The target is a bacterial EthD family reductase, or possibly one domain of it: MVRITVLYPAGEGKKFDHDYYVRKHMALVRQRLGKYGLVRTEVDKGVAGGAPGAPAPYVTAGHLYFNALADFQKGMGEHGKEIMADVPNYTNIQPQIQISEIIG

The starting binder is a nanobody (VHH): QVQLVESGGGLVQAGGSLRLSCAASGSTSSIMEIGWYRQAPGKERELVAAIFTLFGVIYYADSVKGRFTISRDNAKNTVYLQMNSLKPEDTAVYYCAAQNWSGKTYYWGQGTQVTVSS

Predicted structure:
């Protein structure tokens, strides 16, 4: 099982519409990628950083869980244009991506 | 702001090949999508091929799959469209276009004419 983590860094002038992301964008992701081995999705809202008093380094994190990386690649090859074209509807933040194998 | 300059258009016989280039300058590190559109006389502008910088997602219109290849040279900030097995219906003005993460607006090049004779 793999997890695709999409991190949206905090910063000046950055905007993020959590309601749209949860209700519209992630619904689109599940509807288009659900048949490609998507197991579940999760959305995190940033609360704090790790040091005392530190602000959250990320306003939002989205997580996609797939049975295999190849399944995610196939789904994005077929539906990736539509999914990526929706991003400006909820944020002007350039995301950071990590693809992880779940080993624990 | 992103500036885009196309080159490589021209006249070619059916079955021939052309390679289009699009040099990007300005705020290129923030590009979300870059690719090629075309507009034939009297028709709407249509997306031909695009690279989304996240995950390396590549899109091709059905009419060009297997004949056209889009690629990117990140060191040169240049995107290429290799067009093989060209047909008269590929005749159009080809535009490079890009979209940054910061907005919904596309940046457009001036266009380059591709003419395929039968």
């Amino acid at each position: 099982m793999v997890r695709i983590t999409v991190l949206y860094p905090a910063g000046e002038g950055k905007k993020f519409d959590h309601d749209y992301y949860v209700r519209k964008h992630m619904a689109l992701v599940r509807q288009r990628l659900g048949k490609y081995g998507l197991v579940r999705t999760e959305v995190d809202k940033g609360v704090a950083g790790g040091a005392p008093g530190a602000p959250a380094p990320y306003v939002t994190a989205g997580h996609l869980y797939f049975n295999a990386l190849a399944d995610f690649q196939k789904g994005m090859g077929e539906h990736g244009k539509e999914i990526m074209a929706d991003v400006p509807n909820y944020t002007n933040i350039q995301p950071q991506i990590q693809i992880s194998e779940i080993i624990g | 702001q992103v500036q885009l300059v196309e080159s490589g258009g021209g006249l070619v016989q059916a079955g021939g090949s052309l390679r289009l280039s699009c040099a990007a300058s300005g705020s290129t590190s923030s590009i979300m999508e870059i690719g090629w559109y075309r507009q034939a006389p009297g028709k709407e502008r249509e997306l031909v091929a695009a690279i989304f910088t996240l995950f390396g997602v590549i899109y091709y219109a059905d009419s060009v799959k297997g004949r056209f290849t889009i690629s990117r040279d990140n060191a040169k900030n240049t995107v290429y469209l290799q067009m093989n097995s060209l047909k008269p219906e590929d005749t159009a003005v080809y535009y490079c276009a890009a979209q940054n993460w910061s907005g919904k607006t596309y940046y457009w090049g001036q266009g380059t004419q591709v003419t395929v004779s039968s």

The site spans a helical stretch of the target from Phe72 to Asn89, the loop from Thr91 to Pro95, and strand residues including Ile4 and Ile97. The binder's CDR2 lies against the helices and strands, CDR3 covers target Val87 to Pro95, and Met32 of CDR1 rests on target Pro88. Numbering is sequential along each chain and follows no antibody scheme.

None of these binders has been made or tested, so all structures and binding effects are predictions. Every mutation is in the binder, and each variant is built on and compared with the reference, the best design up to that point.

Relative to the reference, p.Ser29Asn + p.Gly103Pro is predicted to bind worse. Ser29 only grazes target Gln94, and Gly103 grazes target Pro88, yet the variant cannot be placed reliably on the target. Proline allows far fewer backbone shapes than glycine and may distort CDR3, though Asn29 could also be responsible.

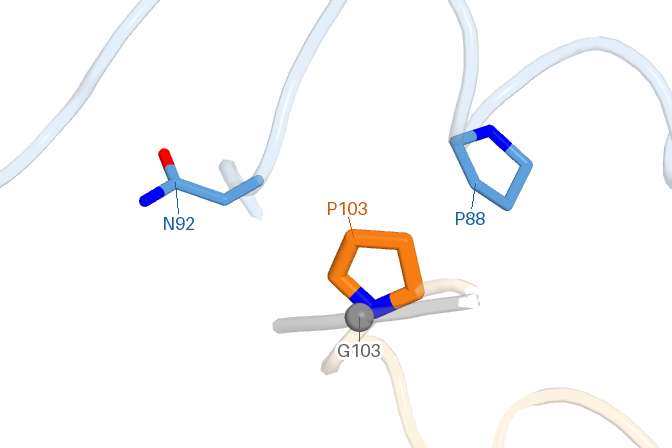
The p.Gly103Pro mutation near target Pro88 and Asn92, with the old side chain gray, the new one orange and target residues blue. Throughout, dashed lines are the polar contacts of just the one model drawn; the text counts only contacts that most of the models share.

Applied to the reference, p.Gly103Trp + p.Lys104Asp is predicted to disfavor binding. In the reference, Lys104 lies against target Pro88 and hydrogen-bonds to Asn89, while the variant has no dependable pose. Aspartate is short and cannot donate that bond, and tryptophan may crowd the space beside Pro88. Either could account for the loss.

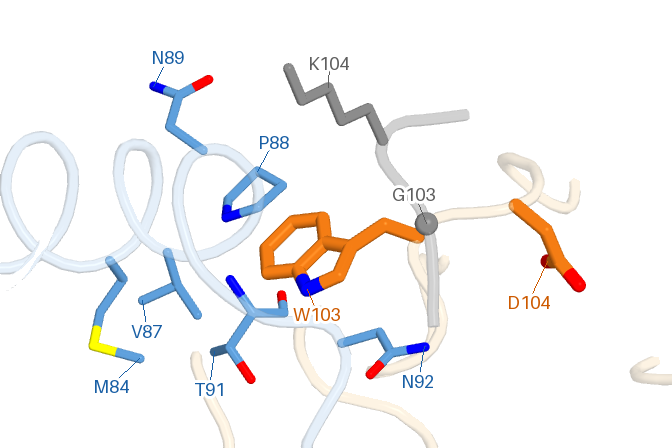
The p.Gly103Trp + p.Lys104Asp mutations with target Val87, Pro88, Asn89 and Asn92.

Carrying p.Leu54Ile, the binder is expected to attach more firmly. Leu54 touches target Met84, Pro95 and Ile97, and isoleucine keeps Met84 and Ile97 while giving up Pro95. The two side chains are equally large, so the gain probably reflects shape: isoleucine branches nearer the backbone and may fit this hydrophobic patch more comfortably. This variant becomes the reference.

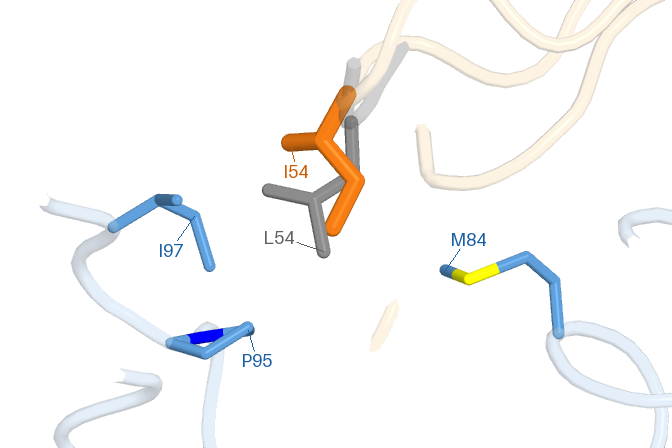
The p.Leu54Ile mutation with target Met84, Pro95 and Ile97.

With p.Tyr59Glu, predicted binding stays about where it is. Tyr59 lies along target Lys81, and glutamate keeps that contact and adds a salt bridge. An exposed ion pair competes with water, so it may only make up for the lost aromatic surface. The reference keeps Tyr59.

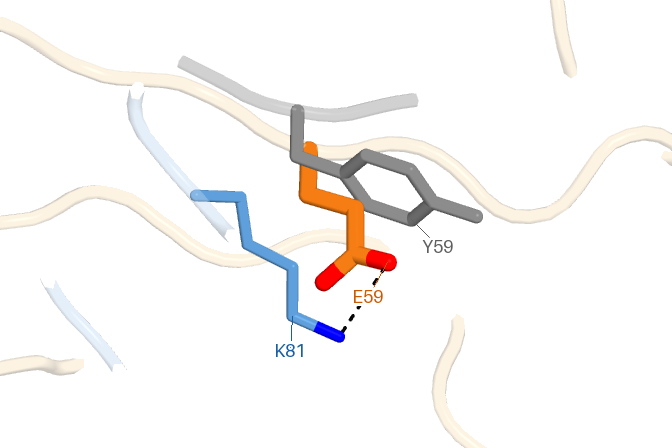
The p.Tyr59Glu mutation beside target Lys81.

Against the reference, p.Phe55Tyr + p.Trp101Lys is predicted to bind far worse. Phe55 sits among target Ile4, Phe72, Met84 and Ile97, and Trp101 covers target Met84, Val87, Gln94 and Pro95. The variant finds no trustworthy position. Both mutations bring polar groups to largely nonpolar surfaces, a likely cost that cannot be divided between them here.

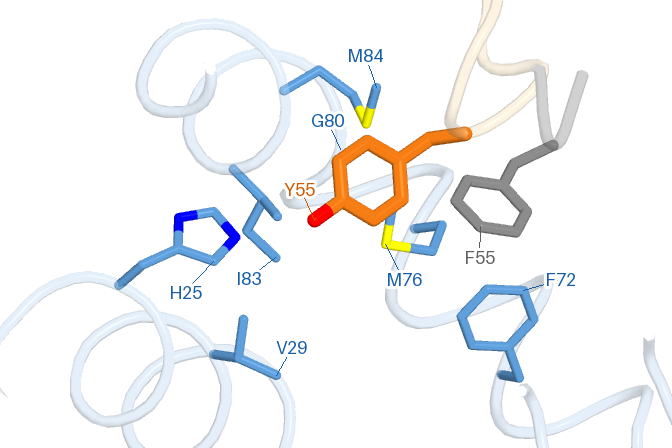
The p.Phe55Tyr mutation, with the variant laid onto the earlier design's pose, near target Phe72, Met76 and Met84.

Introducing p.Phe52Leu strongly disfavors binding in the prediction. Phe52 rests on target Lys81 and Met84, and with leucine the binding geometry becomes uncertain. Since leucine is hydrophobic too, the position seems to need the breadth of a flat ring against these long side chains.

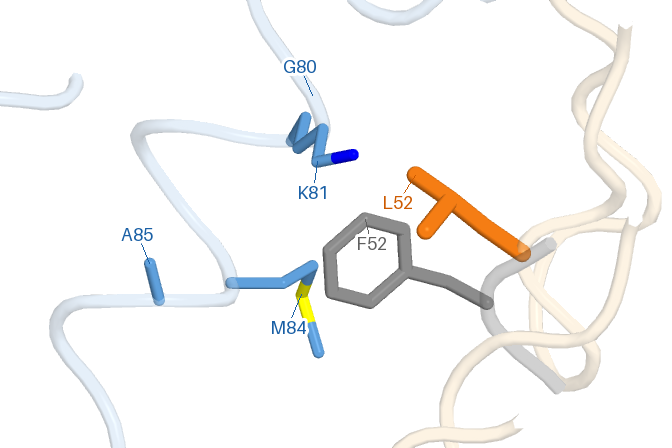
The p.Phe52Leu mutation with target Gly80, Lys81, Met84 and Ala85.

With p.Trp101Thr, the binder is expected to attach far less firmly. No reliable pose remains once the tryptophan is gone from target Met84, Val87, Gln94 and Pro95. Threonine is presumably too small to span the helix and loop, and this single mutation shows how much the modelled interface depends on Trp101.

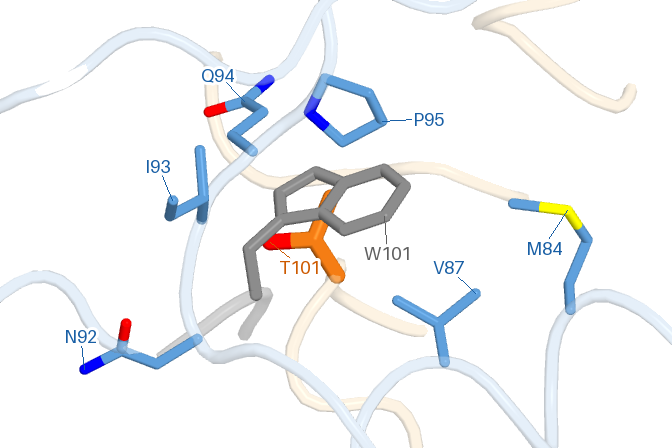
The p.Trp101Thr mutation with target Met84, Val87, Gln94 and Pro95.

With p.Phe55Tyr + p.Ile58Gln, predicted binding drops sharply. Tyr55 retains target Phe72 but loses Ile4, Met84 and Ile97, and Gln58 loses isoleucine's faint contact with target Gly77. Elsewhere, binder Met32 gains target Met84, and target Gly80 passes from binder Val57 to Phe52. The tyrosine hydroxyl may be unwelcome in the hydrophobic pocket and shift CDR2, although Gln58 may contribute.

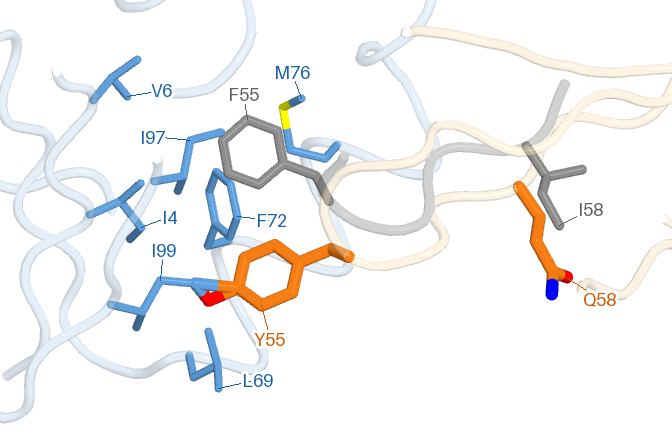
The p.Phe55Tyr + p.Ile58Gln mutations with target Ile4, Phe72, Met76 and Ile97.

Relative to the reference, p.Asn100Leu + p.Lys104Arg is predicted to bind far better. Lys104 lies against target Pro88 and Asn89 in the current reference. Arginine keeps those contacts and hydrogen-bonds to both Asn89 and the Pro88 backbone, as suits a guanidinium group with several donors. Neither residue at position 100 makes a lasting target contact, but leucine could help shape CDR3, so the credit belongs to the pair. Both mutations are carried forward.

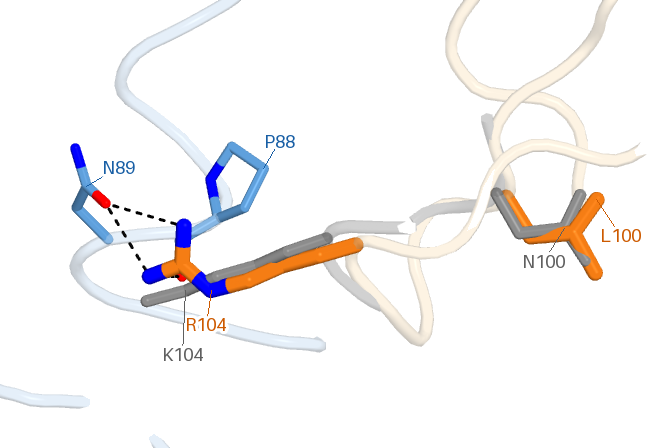
The p.Asn100Leu + p.Lys104Arg mutations with target Pro88 and Asn89.

Applied to this reference, p.Ile54Met + p.Ser102Gln is predicted to disfavor binding strongly. Methionine keeps target Met84 and Ile97 and reaches Pro95, as leucine does, while binder Trp101 loses Met84. Gln102, like serine, only brushes target Asn92. The longer side chain at 54 may disturb the seating of Trp101, but its effect is not separated from that of Gln102.

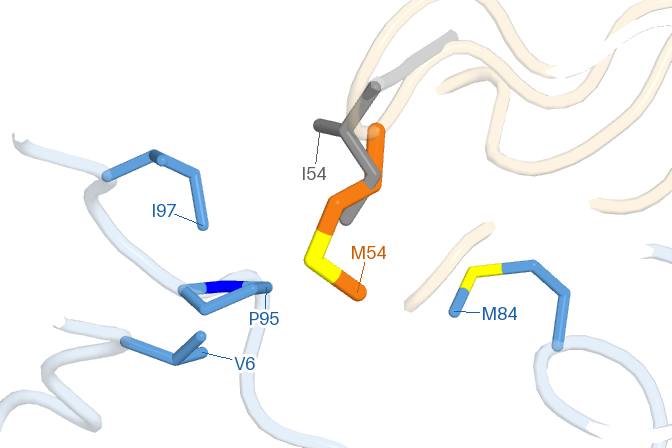
The p.Ile54Met mutation with target Val6, Met84, Pro95 and Ile97.

Carrying p.Ser30Asp + p.Ser102Asp, the binder is expected to hold much less firmly. Both positions remain marginal, 30 near target Gln94 and 102 near target Asn92. However, binder Arg104 loses its hydrogen bond to the Pro88 backbone and its close fit against Asn89. The added negative charges might draw the arginine away or reshape CDR3.

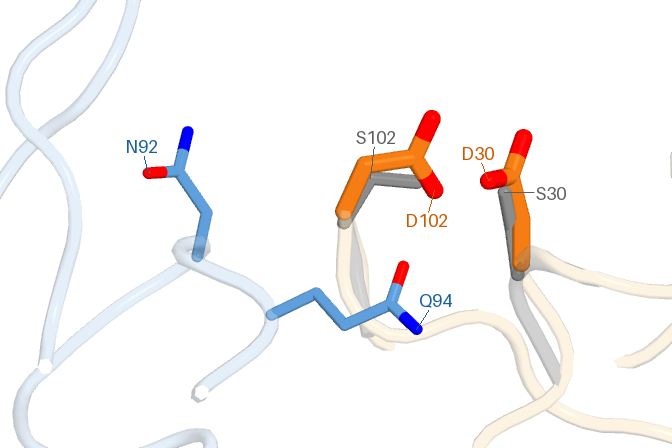
The p.Ser30Asp + p.Ser102Asp mutations with target Asn92 and Gln94.

With p.Ser29Ile + p.Met32Leu, predicted binding falls steeply. In the reference, Ser29 makes a backbone hydrogen bond to target Gln94, which Ile29 merely skims. Leu32 touches target Pro88 as methionine does, while binder Arg104 no longer lies closely against Asn89. A shift in CDR1 is plausible, but these modest changes do not fully explain so large a loss.

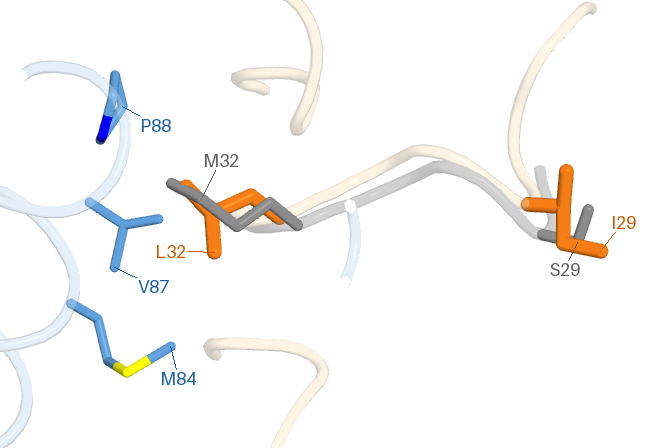
The p.Ser29Ile + p.Met32Leu mutations with target Met84, Val87 and Pro88.

Compared with the reference, p.Phe55Val + p.Trp101Arg is predicted to bind far worse. The variant, which cannot be positioned with confidence, lacks both the ring among target Ile4, Phe72, Met76 and Ile97 and the ring over Met84, Val87, Gln94 and Pro95. Valine probably underfills the first pocket, and arginine brings charge to the second surface.

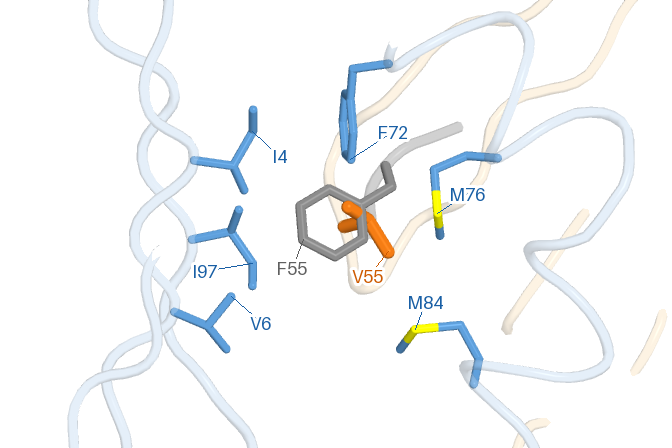
The p.Phe55Val mutation with target Ile4, Phe72, Met76 and Ile97.

Introducing p.Phe52Gln is predicted to disfavor binding heavily. Glutamine keeps target Met84 but loses Lys81. The damage spreads, as binder Met32 leaves target Pro88, Phe55 leaves Ile4, and Val57 leaves Gly80. Together with the leucine result, this suggests that a ring at 52 helps seat its neighbors as well as making its own contacts.

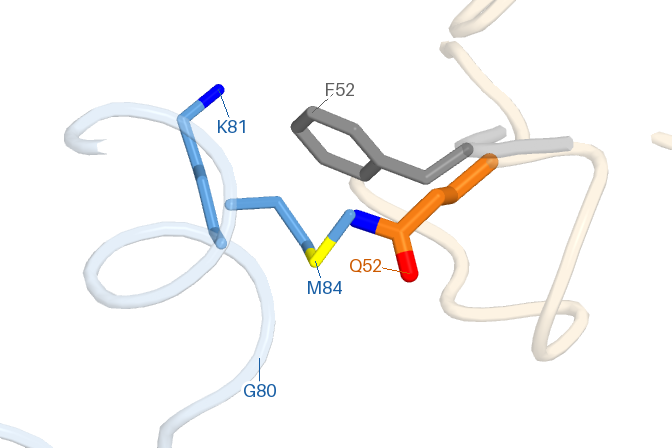
The p.Phe52Gln mutation with target Gly80, Lys81 and Met84.

Carrying p.Ile54Leu + p.Arg104Lys, the binder is expected to attach far less firmly. Leu54 regains target Pro95, but Lys104 keeps only nonpolar contact with target Pro88, without arginine's hydrogen bonds, and binder Phe55 loses target Met76. This variant is the starting sequence plus Leu100, so that leucine evidently cannot sustain the predicted gains without Ile54, Arg104 or both.

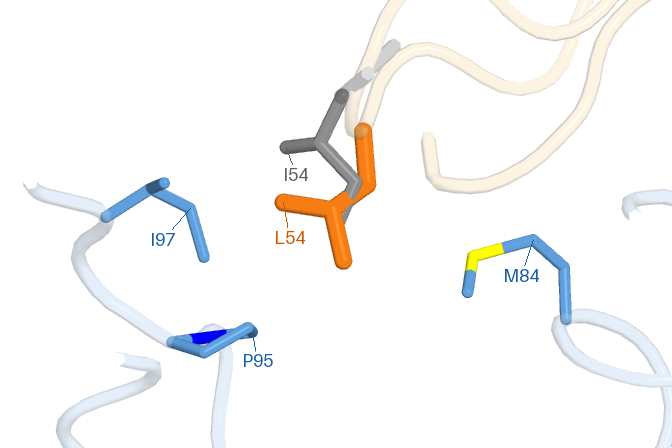
The p.Ile54Leu mutation with target Met84, Pro95 and Ile97.

With p.Ile58Asn, predicted binding goes down. Ile58 just brushes target Gly77, and asparagine makes no persistent contact. That small difference hardly explains the result. Isoleucine favors strand conformations and may support CDR2, which would also fit the poor showing of the variant containing Gln58.

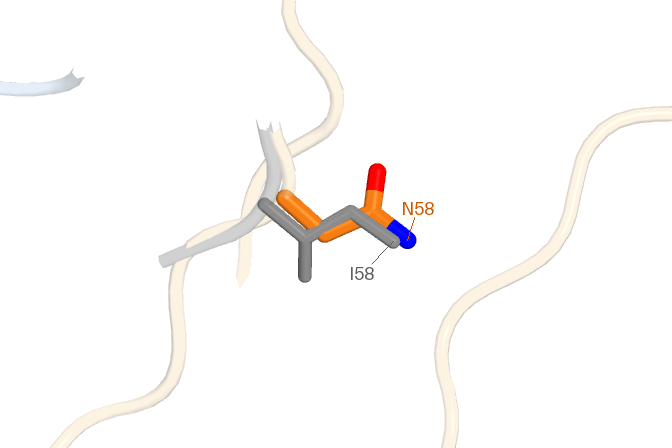
The p.Ile58Asn mutation, with no target residue close enough to be drawn.

Relative to the reference, p.Phe52Trp + p.Tyr59Trp is predicted to bind better. The partners are unchanged, target Lys81 and Met84 for position 52 and Lys81 for position 59, while binder Met32 gains target Met84 and Val87. The larger rings may cover the helix more fully and settle CDR1 against it, though their separate contributions are unknown. Both join the reference.

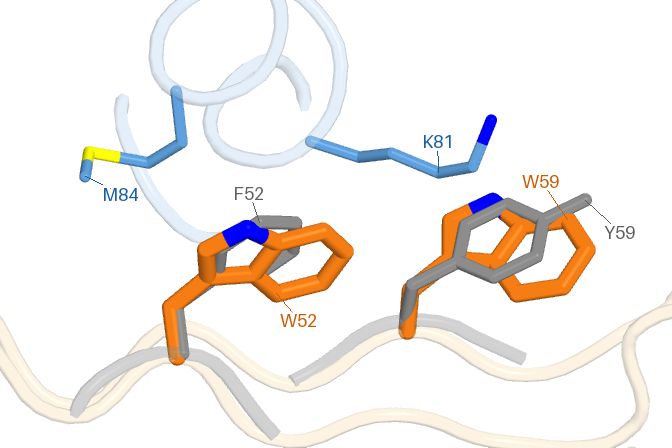
The p.Phe52Trp + p.Tyr59Trp mutations with target Lys81 and Met84.

Applied to this reference, p.Val57Gly + p.Trp59Phe is predicted to disfavor binding strongly. Glycine abandons valine's contacts with target Met76 and Gly80, and binder Phe55 also loses Met76. Phe59 still touches target Lys81, and new contacts of binder Leu47 with Lys81 and Trp52 with Gly80 do not compensate. A gap and a looser backbone at 57 are the likelier cause, although the smaller ring at 59 may matter too.

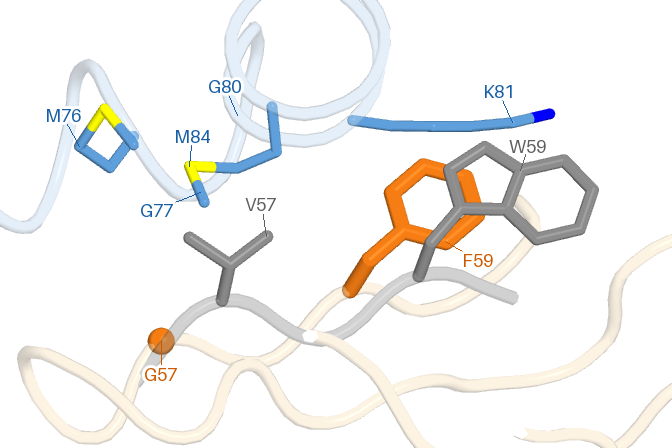
The p.Val57Gly + p.Trp59Phe mutations with target Met76, Gly80 and Lys81.

The best design overall carries p.Phe52Trp + p.Leu54Ile + p.Tyr59Trp + p.Asn100Leu + p.Lys104Arg. It has a confidently modelled interface and is predicted to bind far better than the starting nanobody.

Its sequence is: QVQLVESGGGLVQAGGSLRLSCAASGSTSSIMEIGWYRQAPGKERELVAAIWTIFGVIWYADSVKGRFTISRDNAKNTVYLQMNSLKPEDTAVYYCAAQLWSGRTYYWGQGTQVTVSS

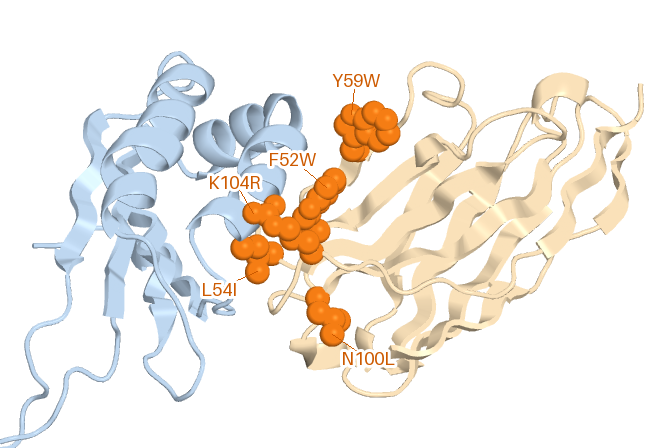
The whole final complex, with the target pale blue, the binder pale orange and the side chains that differ from the start as orange spheres.

Against this target, the predictions favor a hydrophobic, aromatic center with hydrogen bonds at its edge. Binder Phe55 fills the pocket of target Ile4, Phe72, Met76 and Ile97, and Trp101 spans target Met84, Val87, Gln94 and Pro95. Position 52 calls for a broad ring on target Lys81 and Met84, with tryptophans at both 52 and 59 the best combination tried. Around these, compact Ile54 suits target Met84 and Ile97, Val57 covers Met76 and Gly80, and Met32 meets Met84, Val87 and Pro88. At the rim, Arg104, favored together with Leu100, donates hydrogen bonds to target Asn89 and the Pro88 backbone, and the backbone of Ser29 bonds to target Gln94.

The predictions argue against giving up the rings at 52 and 101, or placing a polar residue at 58. With less certainty, because the mutations come in pairs, they also discourage a hydroxyl or a smaller side chain at 55, glycine at 57, proline or bulk at 103, and acidic residues at 30, 102 or 104. A salt bridge to target Lys81 brings no clear predicted gain, and neither does reaching Pro95 from position 54, so an added contact is not by itself a reason to expect tighter binding.